# Shaping an antibody against a SWIM-type domain

The surface this antibody covers mixes oily and charged patches. An exposed phenylalanine on a helix lies near an acidic loop and a short strand, while another helix presents lysine and arginine side chains. The target is a SWIM-type domain-containing protein from Bacillota, and the binder is an Fv, the paired variable domains of a heavy and a light chain.

Target sequence: MNFGNWNENVHTDYEQIKRIAFSQRIKSENVTVNAENETAVIVGSDGIYDVTLNSCTCFDFGARNLPCKHMYRLAAELGFLDDLPKTNRKAAKAFKDNIQTDINHYKELYLSGAISIEKFNKIVNALLSK

Starting antibody: VH: QVQLQESGPGLVKPSETLSLTCTVSGFLIYEDLFHWVRQAPGKGLEWLGVINLEGTVKYNTPFTSRLTISVDTSKNQFSLKLSSVTAADTAVYYCARSNSMNLKHWGQGTLVTVSS VL: EIVLTQSPDFQSVTPKEKVTITCRASQSITHHLHWYQQKPDQSPKLLIKHANTLLSGIPSRFSGSGSGTDFTLTINSLEAEDAATYYCQQSYNFLITFGQGTKLEIK

Modelled complex:
């Protein structure tokens, strides 16, 4: 898998596989692709991100200088990720593991009395629908 | 509806470490970013740094040698340590939450005075 | 470092008048410019994100415009409660910077 100037070994690391997994959950209605320029604008809940195959205006890219989920989403929209079935299986597992970690965190908050059962159920439903 | 509350000592001696904690009420999500910003009396806003739930940090350049930001997701807390403080570090310290690098939610701020 | 320069530093204004505050970036930041209001002894409050998007609950007399290097915050009919210090902030290069602030007073 090659896109932009990234060494293909970058995409085999677990943290990068996580970002590939999360890129699949970005809703298509929030992605606007310019295929000629190989760019996208991706709308988040509180932000708008300018995305290229080599950069993104999000914190994750700025802090790590490695592909973020937005950059993987652009690569997927342009067809650069279609030949990675092994990476896609790893990405699906990484996504499930992260969702379970979030659920466990909120379960602890419920058990401690910090949130109600109704609020916990609402959070879990929102996490599972991503 | 997200509430942020700074806590820590209001007085710190020169050359010591300033230590603050921000407690977040409500839900943490994967996209959450937590910031520290300070404001010297009568001066403007100065961004110190940011952390995500994975513990990834970015510090403002002048502070990279003195600043540590950390997160404890089991307690819904993130923390600031600023070492080797001087009178120039006297400020109101704010914690803030966002998920897009604009700072939507702010704590009340806490004044920290560095005095011998 | 992206430097944001606000103009003016201070302005005394009459109620009902139109107020314009500018923010100039040392390089293009596209639309990644945000505006804050800070009243005395209060935390800053986000007014406008991404140059021109007004946050929920902010009065419609506030508006933002610009892209690239030159940005403007406009208060179309100043109210007494708008007396505050206003800051611009950029998020383009992952190292947040603020403008030096513009203080508005009511005369």
């Amino acid at each position: 898998m090659n896109f932009g100037n990234w060494n293909e070994n970058v995409h085999t690391d677990y943290e990068q596989i996580k970002r590939i997994a999360f890129s699949q959950r970005i809703k298509s209605e929030n992605v606007t692709v310019n295929a000629e320029n190989e760019t996208a604008v991706i709308v988040g809940s509180d932000g708008i991100y300018d995305v290229t195959l080599n950069s993104c205006t999000c914190f994750d890219f700025g802090a790590r200088n490695l592909p973020c989920k937005h950059m993987y989403r652009l690569a997927a929209e342009l067809g650069f990720l279609d030949d990675l079935p092994k990476t896609n299986r790893k990405a699906a597992k990484a996504f499930k593991d992260n969702i379970q970690t979030d659920i466990n965190h909120y379960k602890e908050l419920y058990l401690s009395g910090a949130i109600s059962i109704e609020k916990f159920n609402k959070i879990v439903n929102a996490l599972l629908s991503k | 509806q997200v509430q942020l509350q700074e806590s820590g000592p209001g007085l710190v001696k020169p050359s010591e470490t300033l230590s603050l904690t921000c407690t977040v009420s409500g839900f943490l999500i994967y996209e959450d970013l937590f910031h520290w910003v300070r404001q010297a009396p009568g001066k403007g806003l100065e961004w110190l740094g940011v952390i995500n739930l994975e513990g990834t940090v970015k510090y403002n350049t002048p502070f990279t040698s003195r600043l540590t930001i950390s997160v404890d997701t089991s307690k819904n807390q993130f923390s600031l340590k600023l070492s080797s403080v001087t009178a120039a570090d006297t400020a109101v310290y704010y914690c803030a939450r966002s998920n897009s690098m604009n700072l939507k939610h702010w704590g009340q701020g806490t004044l920290v005075t560095v005095s011998s | 470092e992206i430097v944001l320069t606000q103009s003016p530093d201070f302005q005394s204004v009459t109620p009902k008048e139109k107020v314009t505050i500018t923010c100039r970036a040392s390089q293009s930041i596209t639309h990644h410019l945000h505006w804050y209001q800070q009243k005395p002894d209060q935390s800053p409050k986000l007014l406008i994100k991404h140059a021109n998007t007004l946050l929920s609950g902010i009065p419609s007399r506030f508006s933002g415009s610009g892209s690239g290097t030159d940005f403007t915050l406009t208060i179309n009919s100043l109210e007494a409660e708008d007396a505050a210090t206003y800051y611009c902030q950029q998020s383009y290069n992952f190292l947040i910077t603020f403008g030096q602030g513009t203080k508005l007073e009511i005369k």

All structures and binding outcomes here are computed, and none has been checked by experiment. Numbering runs sequentially along each chain and follows no antibody scheme. Antibody residues are labelled heavy or light, and their binding loops are the CDRs.

In the starting model, heavy Leu33, Val50, Asn52, Thr56, Lys58 and Met101 gather around target Phe59. CDR-H3 meets the loop carrying target Asp46, the light chain lies along target Ile48 and Asp50, and heavy Glu54 pairs with target Lys18 and Arg19. This design is the first baseline, and a candidate's mutations carry forward only if it outperforms the baseline of the moment.

## 1. Heavy I29F, N99E and M101K

With heavy I29F, N99E and M101K, predicted binding is weaker. In the baseline's CDR-H3, heavy Asn99 hydrogen-bonds to target Ser45, Asp46 and Tyr49, and heavy Met101 rests on target Phe59. Heavy Ile29 in CDR-H1 has no steady partner.

The candidate cannot be placed reliably on the target, so its contacts are unknown. An acid beside an aspartate and a charge beside an aromatic ring are both plausible liabilities.

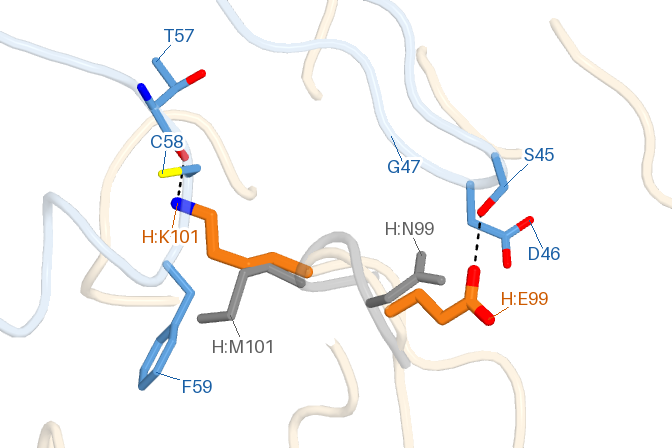
Heavy N99E and M101K near target Asp46 and Phe59, with old side chains in gray, new ones in orange and target residues in blue. These views use one predicted model apiece and draw its polar contacts as dashes; the text goes by what most predictions agree on, which may be fewer bonds.

## 2. Heavy L33K, light H50S and F94N

Combining heavy L33K with light H50S and F94N underperforms in silico. Originally, heavy Leu33 in CDR-H1 touches target Phe59, light His50 in CDR-L2 lies against target Gly47 and Ile48, and light Phe94 in CDR-L3 covers target Gly62. Each mutation trades a packing side chain for a charged or smaller polar one, but no dependable pose emerges to show which matters.

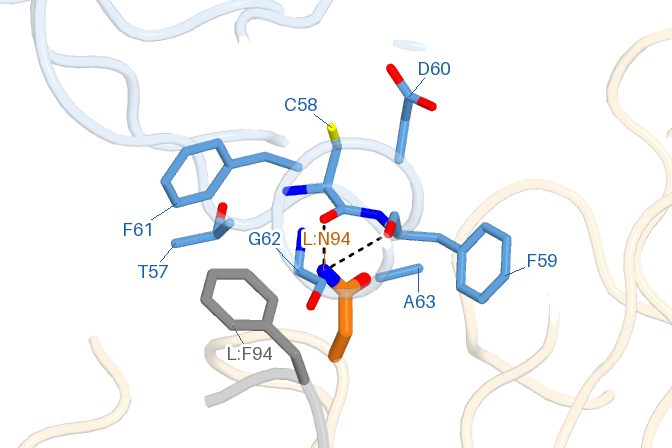
Light F94N beside the target stretch from Thr57 to Ala63.

## 3. Heavy Y30L and E54D, light Y92F

Heavy Y30L and E54D plus light Y92F weaken predicted binding. Heavy Tyr30 in CDR-H1 leans on target Phe22, heavy Glu54 in CDR-H2 forms salt bridges with target Lys18 and Arg19, and light Tyr92 in CDR-L3 grazes target Thr57. The shorter aspartate may reach the basic pair less well, though the new complex is too uncertain to confirm it.

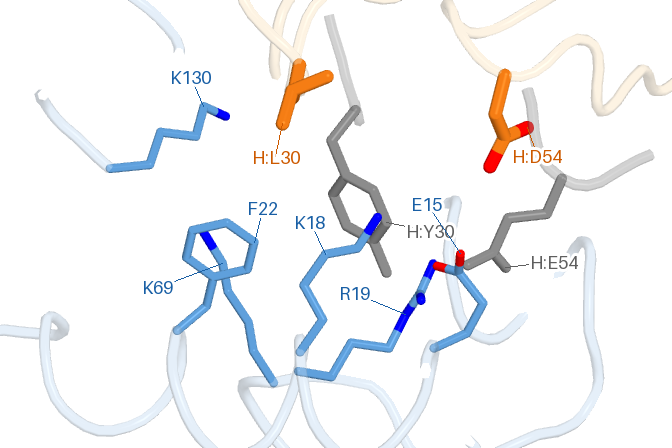
Heavy Y30L and E54D with target Glu15, Lys18, Arg19 and Phe22.

## 4. Heavy F27L, L28V and E54R

The candidate carrying heavy F27L, L28V and E54R underperforms in silico. In the baseline's CDR-H1, heavy Phe27 contacts target Ile123, while heavy Leu28 has no consistent contact. Arginine at heavy 54 would face the positive target Lys18 and Arg19. Repulsion is a reasonable guess, but there is no trustworthy pose and the mutation is not tested alone.

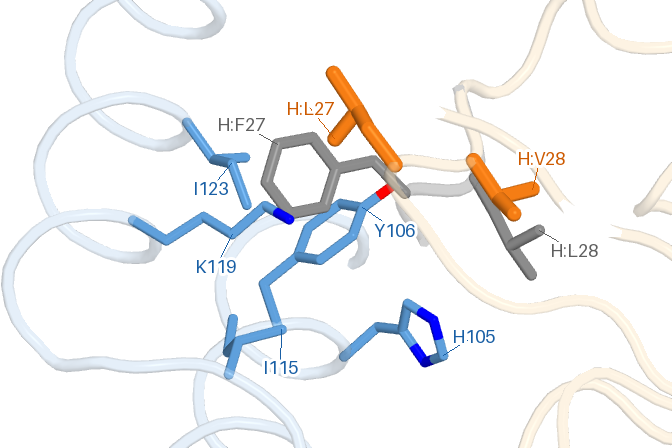
Heavy F27L and L28V, laid onto the baseline's pose, near target Tyr106, Lys119 and Ile123.

## 5. Heavy E31Y and S100T, light S91Y

Heavy E31Y and S100T, together with light S91Y, give weaker predicted binding. Heavy Glu31 in CDR-H1 has a salt bridge to target Lys69, which tyrosine cannot reproduce. Heavy Ser100 in CDR-H3 hydrogen-bonds to the target Asp46 backbone, and light Ser91 in CDR-L3 just reaches target Thr57. Lost charge or added bulk could be responsible, but the binding geometry is unresolved.

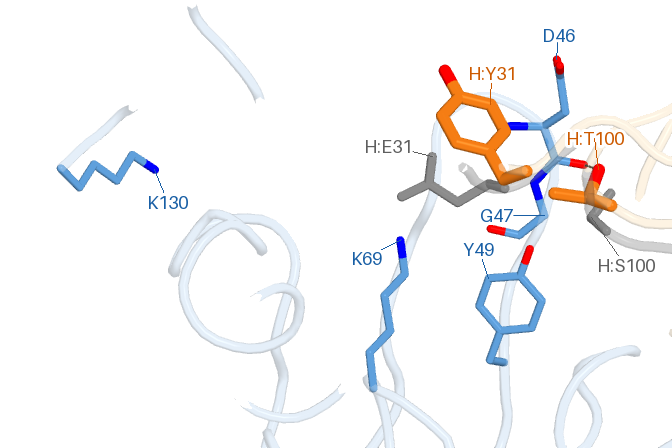
Heavy S100T and E31Y with target Asp46, Tyr49 and Lys69.

## 6. Heavy N52E, light T30K

Pairing heavy N52E with light T30K underperforms in silico. Heavy Asn52 in CDR-H2 sits against target Phe59, and light Thr30 in CDR-L1 skims target Asp50. The model settles on no convincing arrangement. Lysine near an aspartate looks chemically reasonable, so suspicion falls more on the glutamate, which would be costly to bury beside a ring.

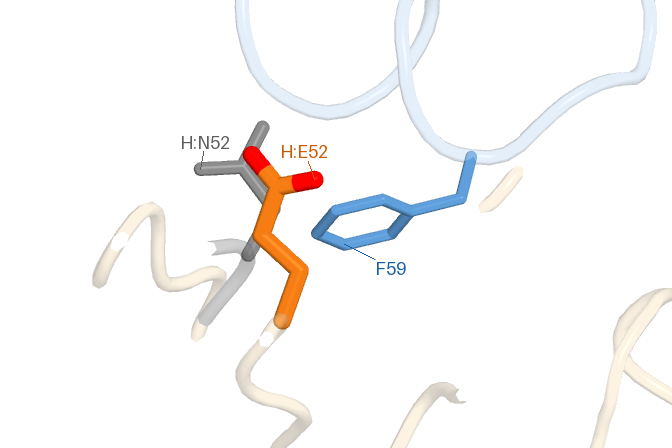
Heavy N52E next to target Phe59.

## 7. Heavy I29L and N102R

After heavy I29L and N102R, predicted binding is weaker. Heavy Ile29 makes no lasting contact, whereas heavy Asn102 in CDR-H3 hydrogen-bonds to the backbone of target Asp46. Arginine complements that aspartate's charge but may be too long to replace a close backbone bond. Without a reliable pose, this remains conjecture.

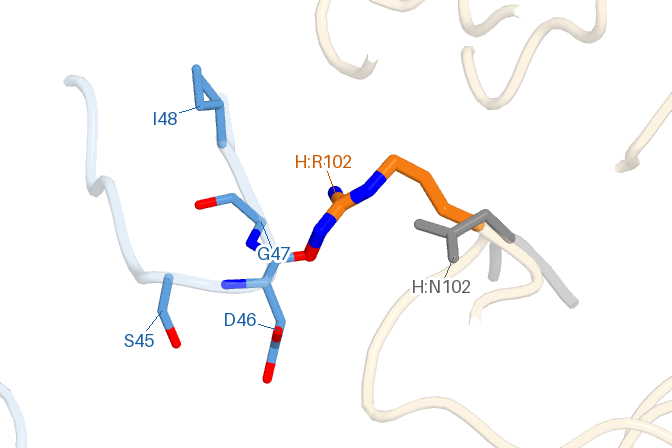
Heavy N102R beside target Ser45, Asp46, Gly47 and Ile48.

## 8. Heavy L33K

On its own, heavy L33K underperforms in silico. This isolates one mutation from candidate 2, and it is enough to leave the complex without a credible pose. Leucine offers target Phe59 a nonpolar surface, and lysine probably pays too much to shed water from its charged tip in the same place.

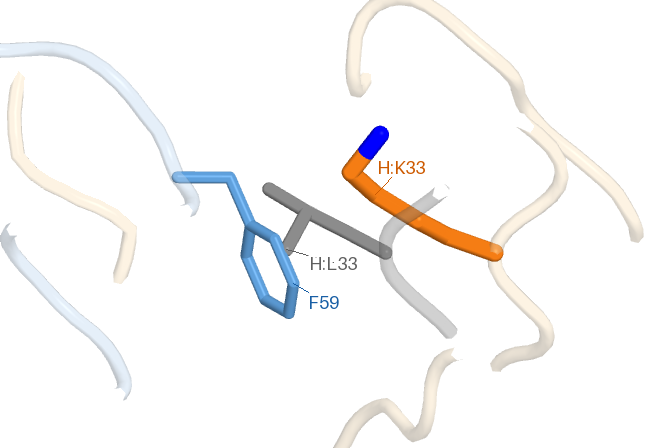
Heavy L33K next to target Phe59.

## 9. Heavy N99Q, light T30R and T53Q

With heavy N99Q and light T30R and T53Q, predicted binding is stronger, and all three enter the baseline. Light Arg30 packs against target Asp50 and forms a salt bridge where threonine hardly reached. Light Gln53 in CDR-L2 newly brushes target Ile48.

Heavy Gln99 stays against target Asp46, bonding through its own backbone, but gives up asparagine's bonds to target Ser45 and Tyr49. Heavy Lys58 also leaves target Phe59. The new salt bridge is an appealing explanation, although the mutations' effects cannot be separated.

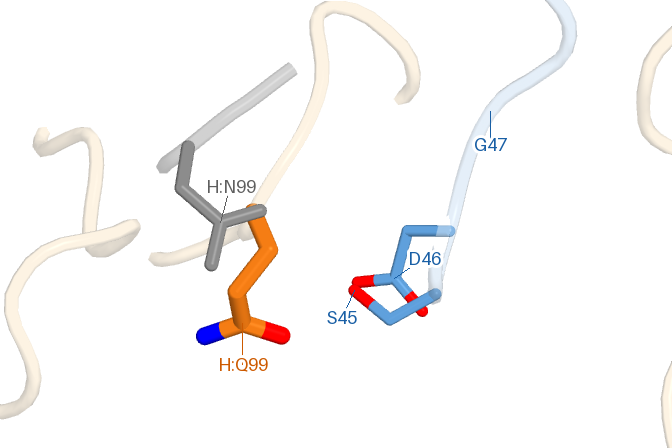
Heavy N99Q with target Ser45, Asp46 and Gly47.

## 10. Heavy T56I, light N93G

The combination of heavy T56I and light N93G outperforms in silico and becomes the baseline. In CDR-H2, heavy Ile56 keeps threonine's contact with target Phe59 and adds target Arg64. A fully nonpolar side chain plausibly suits both the ring and arginine's hydrocarbon stem.

Light position 93 in CDR-L3 has no steady contact before or after, though glycine may alter the loop. Elsewhere, light Tyr92 settles onto target Thr57, heavy Phe27 meets target Tyr110, and the heavy Leu28 backbone bonds to target Asn121. Either mutation could contribute.

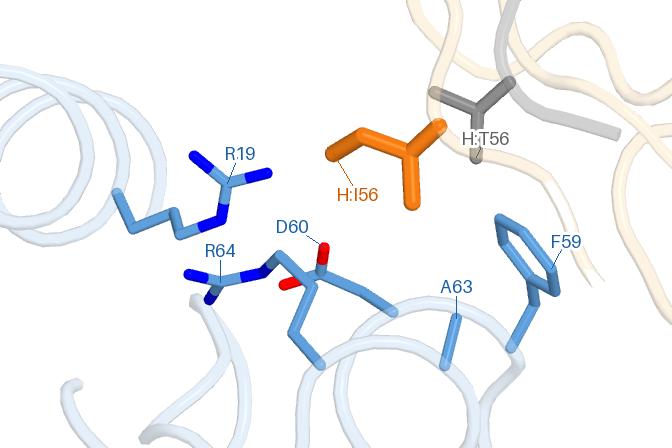
Heavy T56I among target Phe59, Ala63 and Arg64.

## 11. Heavy Y30T, light K49V

Heavy Y30T with light K49V makes predicted binding weaker. Threonine loses the tyrosine's packing against target Phe22, and the nearby bond from heavy Leu28 to target Asn121 disappears. In the light framework, valine gives up lysine's faint contact with target Ser45 and Asp46. Both shorter side chains seem to fall out of reach of the target.

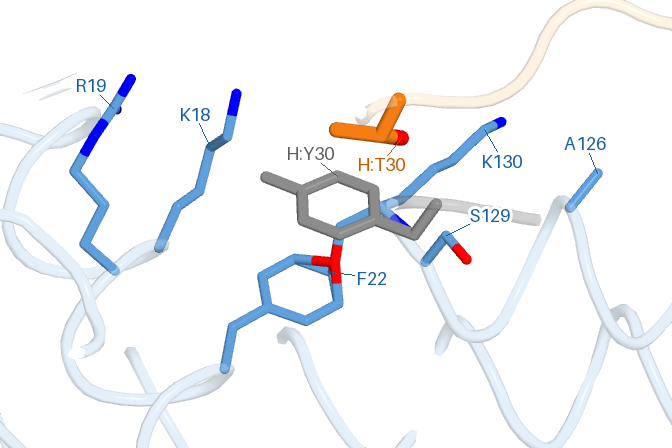
Heavy Y30T near target Lys18, Arg19 and Phe22.

## 12. Heavy L33V and V57M, light H50T

Heavy L33V and V57M plus light H50T leave predicted binding about the same, so the baseline stays. Heavy Val33 still meets target Phe59, and heavy Met57 in CDR-H2 remains peripheral. Light Thr50 keeps packing against target Ile48 but loses histidine's backbone bond there and its contact with target Gly47.

Heavy Ser100 shifts its bonding to target Gly47 and Tyr49, while heavy Gln99 and Lys104 lose their bonds to target Asp46. Gains and losses may roughly cancel.

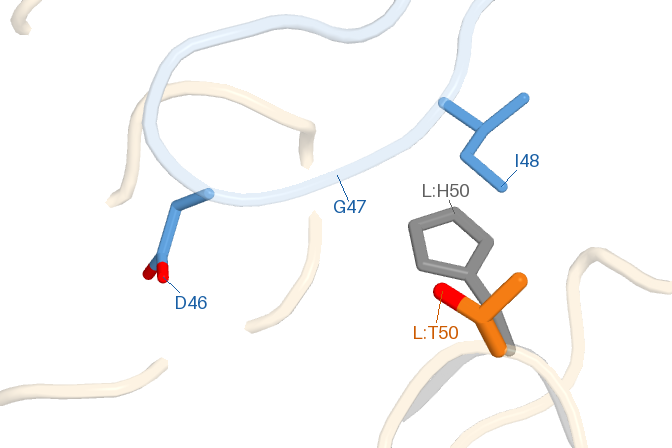
Light H50T beside target Asp46, Gly47 and Ile48.

## 13. Heavy G26D, S100M and N102D

Introducing heavy G26D, S100M and N102D yields weaker predicted binding. Heavy Asp26 in CDR-H1 gains a salt bridge to target Lys119, and heavy Met100 spreads across target Asp46 to Tyr49. However, both CDR-H3 mutations remove hydrogen bonds to the target Asp46 backbone, and heavy Asp102 brings a like charge close to it.

The pose shifts too, moving heavy Phe27 from target Tyr110, Ile117 and Phe120 to target Tyr106, Lys119 and Ile123. The added contacts apparently fail to offset a poorer match to the acidic loop.

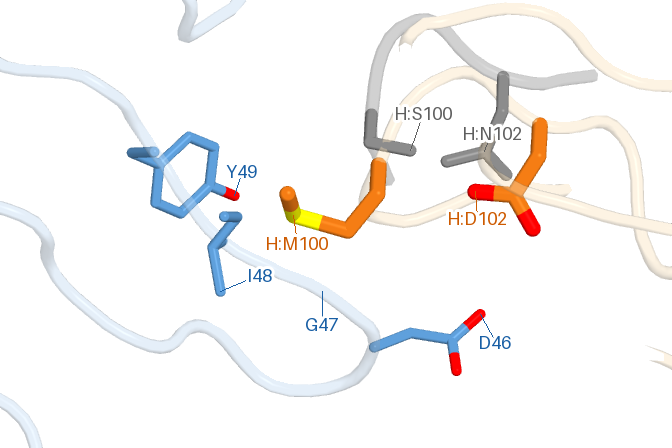
Heavy S100M and N102D along target Asp46 to Tyr49.

## 14. Heavy K104E

The single mutation heavy K104E underperforms in silico. Lysine at this CDR-H3 position forms a salt bridge with target Asp46, and glutamate puts a negative charge there instead. Candidate 12 loses the same bridge at no net cost, which suggests that repulsion matters more than the missing bridge.

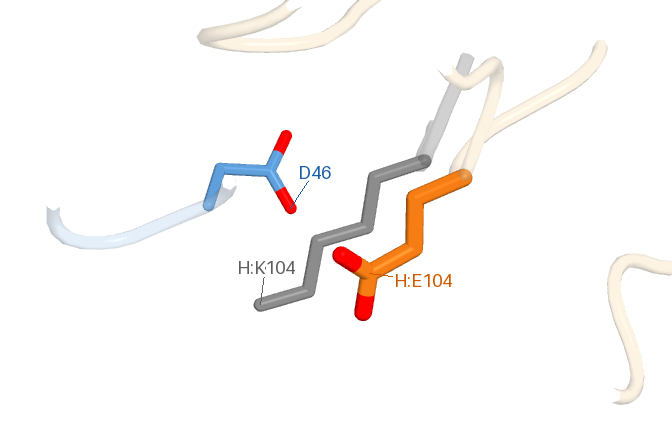
Heavy K104E next to target Asp46.

## 15. Heavy Y30W and L33W

With heavy Y30W and L33W, predicted binding comes out weaker. Heavy Trp30 keeps target Phe22 and adds target Leu128, while heavy Trp33 extends from target Phe59 to target Asp60 and Ala63. Heavy His35 gains contact with target Phe59, but heavy Val50 and Asn52 lose it, and heavy Phe27 leaves target Tyr110. The large rings may win their contacts by displacing well-fitted neighbours.

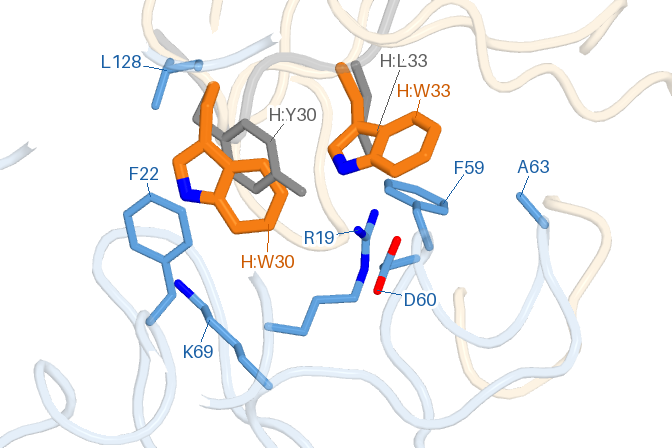
Heavy Y30W and L33W with target Phe22, Phe59, Asp60, Ala63 and Leu128.

## 16. Heavy M101K

Tested alone, heavy M101K underperforms in silico. Like methionine, lysine lies against target Phe59, and it adds a hydrogen bond to the target Thr57 backbone. Yet heavy Gln99 and Lys104 lose their bonds to target Asp46 as heavy Ser100 engages target Gly47. Candidate 12 tolerates a similar rearrangement, so the charge near the ring may be the greater problem.

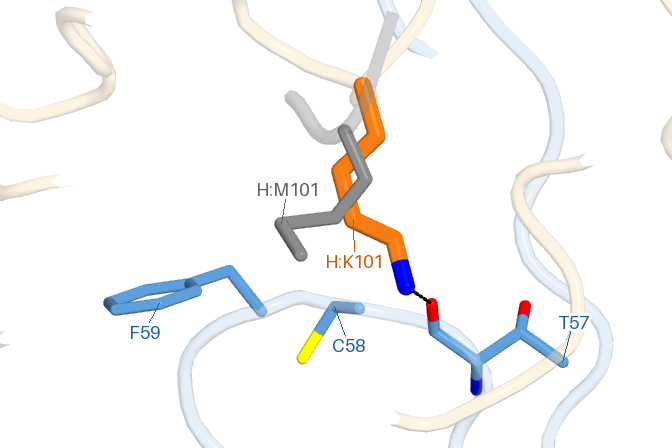
Heavy M101K beside target Thr57, Cys58 and Phe59.

## 17. Light L95P

Light L95P makes predicted binding stronger and joins the baseline. Neither leucine nor proline at this CDR-L3 position steadily touches the target, so the effect appears indirect. Proline restricts the backbone and may help position its neighbour, light Phe94, which now reaches target Phe59. Heavy Lys58 gains contact with target Ala63, and light Lys49 replaces heavy Lys104 as the salt-bridge partner of target Asp46.

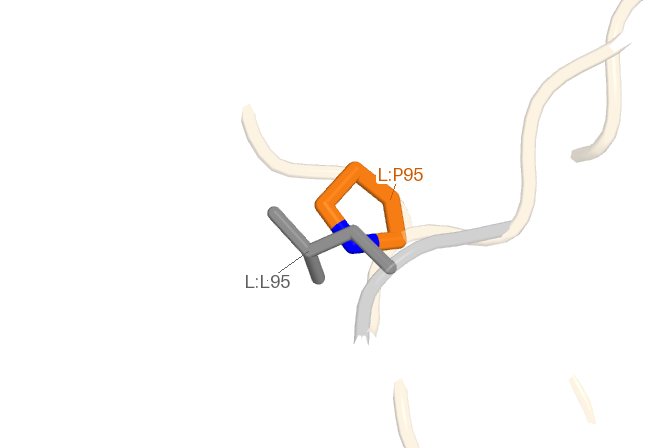
Light L95P, with no target residue close enough to be drawn.

## The final design

Candidate 17 is the best overall, carrying heavy T56I and N99Q with light T30R, T53Q, N93G and L95P. Its predicted binding is far stronger than the starting antibody's, although confidence in the modelled interface is only moderate.

Final antibody: VH: QVQLQESGPGLVKPSETLSLTCTVSGFLIYEDLFHWVRQAPGKGLEWLGVINLEGIVKYNTPFTSRLTISVDTSKNQFSLKLSSVTAADTAVYYCARSQSMNLKHWGQGTLVTVSS VL: EIVLTQSPDFQSVTPKEKVTITCRASQSIRHHLHWYQQKPDQSPKLLIKHANQLLSGIPSRFSGSGSGTDFTLTINSLEAEDAATYYCQQSYGFPITFGQGTKLEIK

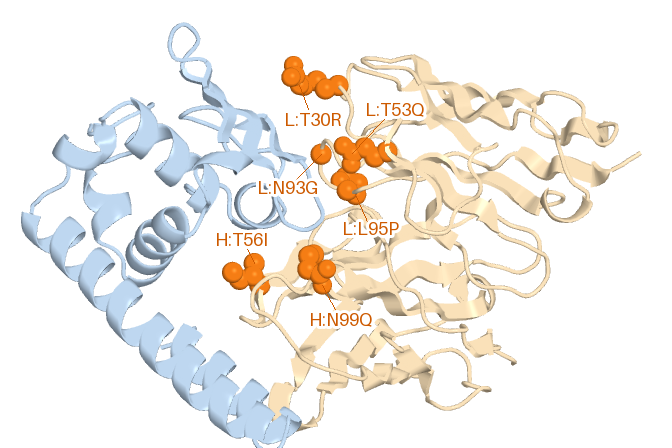
The whole final complex, with the target in pale blue, the antibody in pale orange and side chains that differ from the start as orange spheres.

## What this target wants from a binder

The predictions favor a snug, largely nonpolar collar around target Phe59, built from heavy Leu33, Val50, Asn52, Ile56 and Met101 and light Phe94. Proline at light 95 seems to support it from behind. Aromatic side chains cover the other oily patches, with heavy Tyr30 on target Phe22 and Leu128, and heavy Phe27 on target Tyr110, Ile117 and Phe120.

Around target Asp46, the favored design uses neutral polar residues at heavy 99, 100 and 102, with a lysine nearby and light His50 along target Gly47 and Ile48. Complementary charges complete the interface: light Arg30 faces target Asp50, and heavy Glu54 faces target Lys18 and Arg19.

The predictions argue most clearly against lysine at heavy 33 or 101 and glutamate at heavy 104, since each is tested alone. More tentatively, they disfavor other acids near target Asp46 or Phe59, smaller side chains at heavy 30, and paired tryptophans at heavy 30 and 33.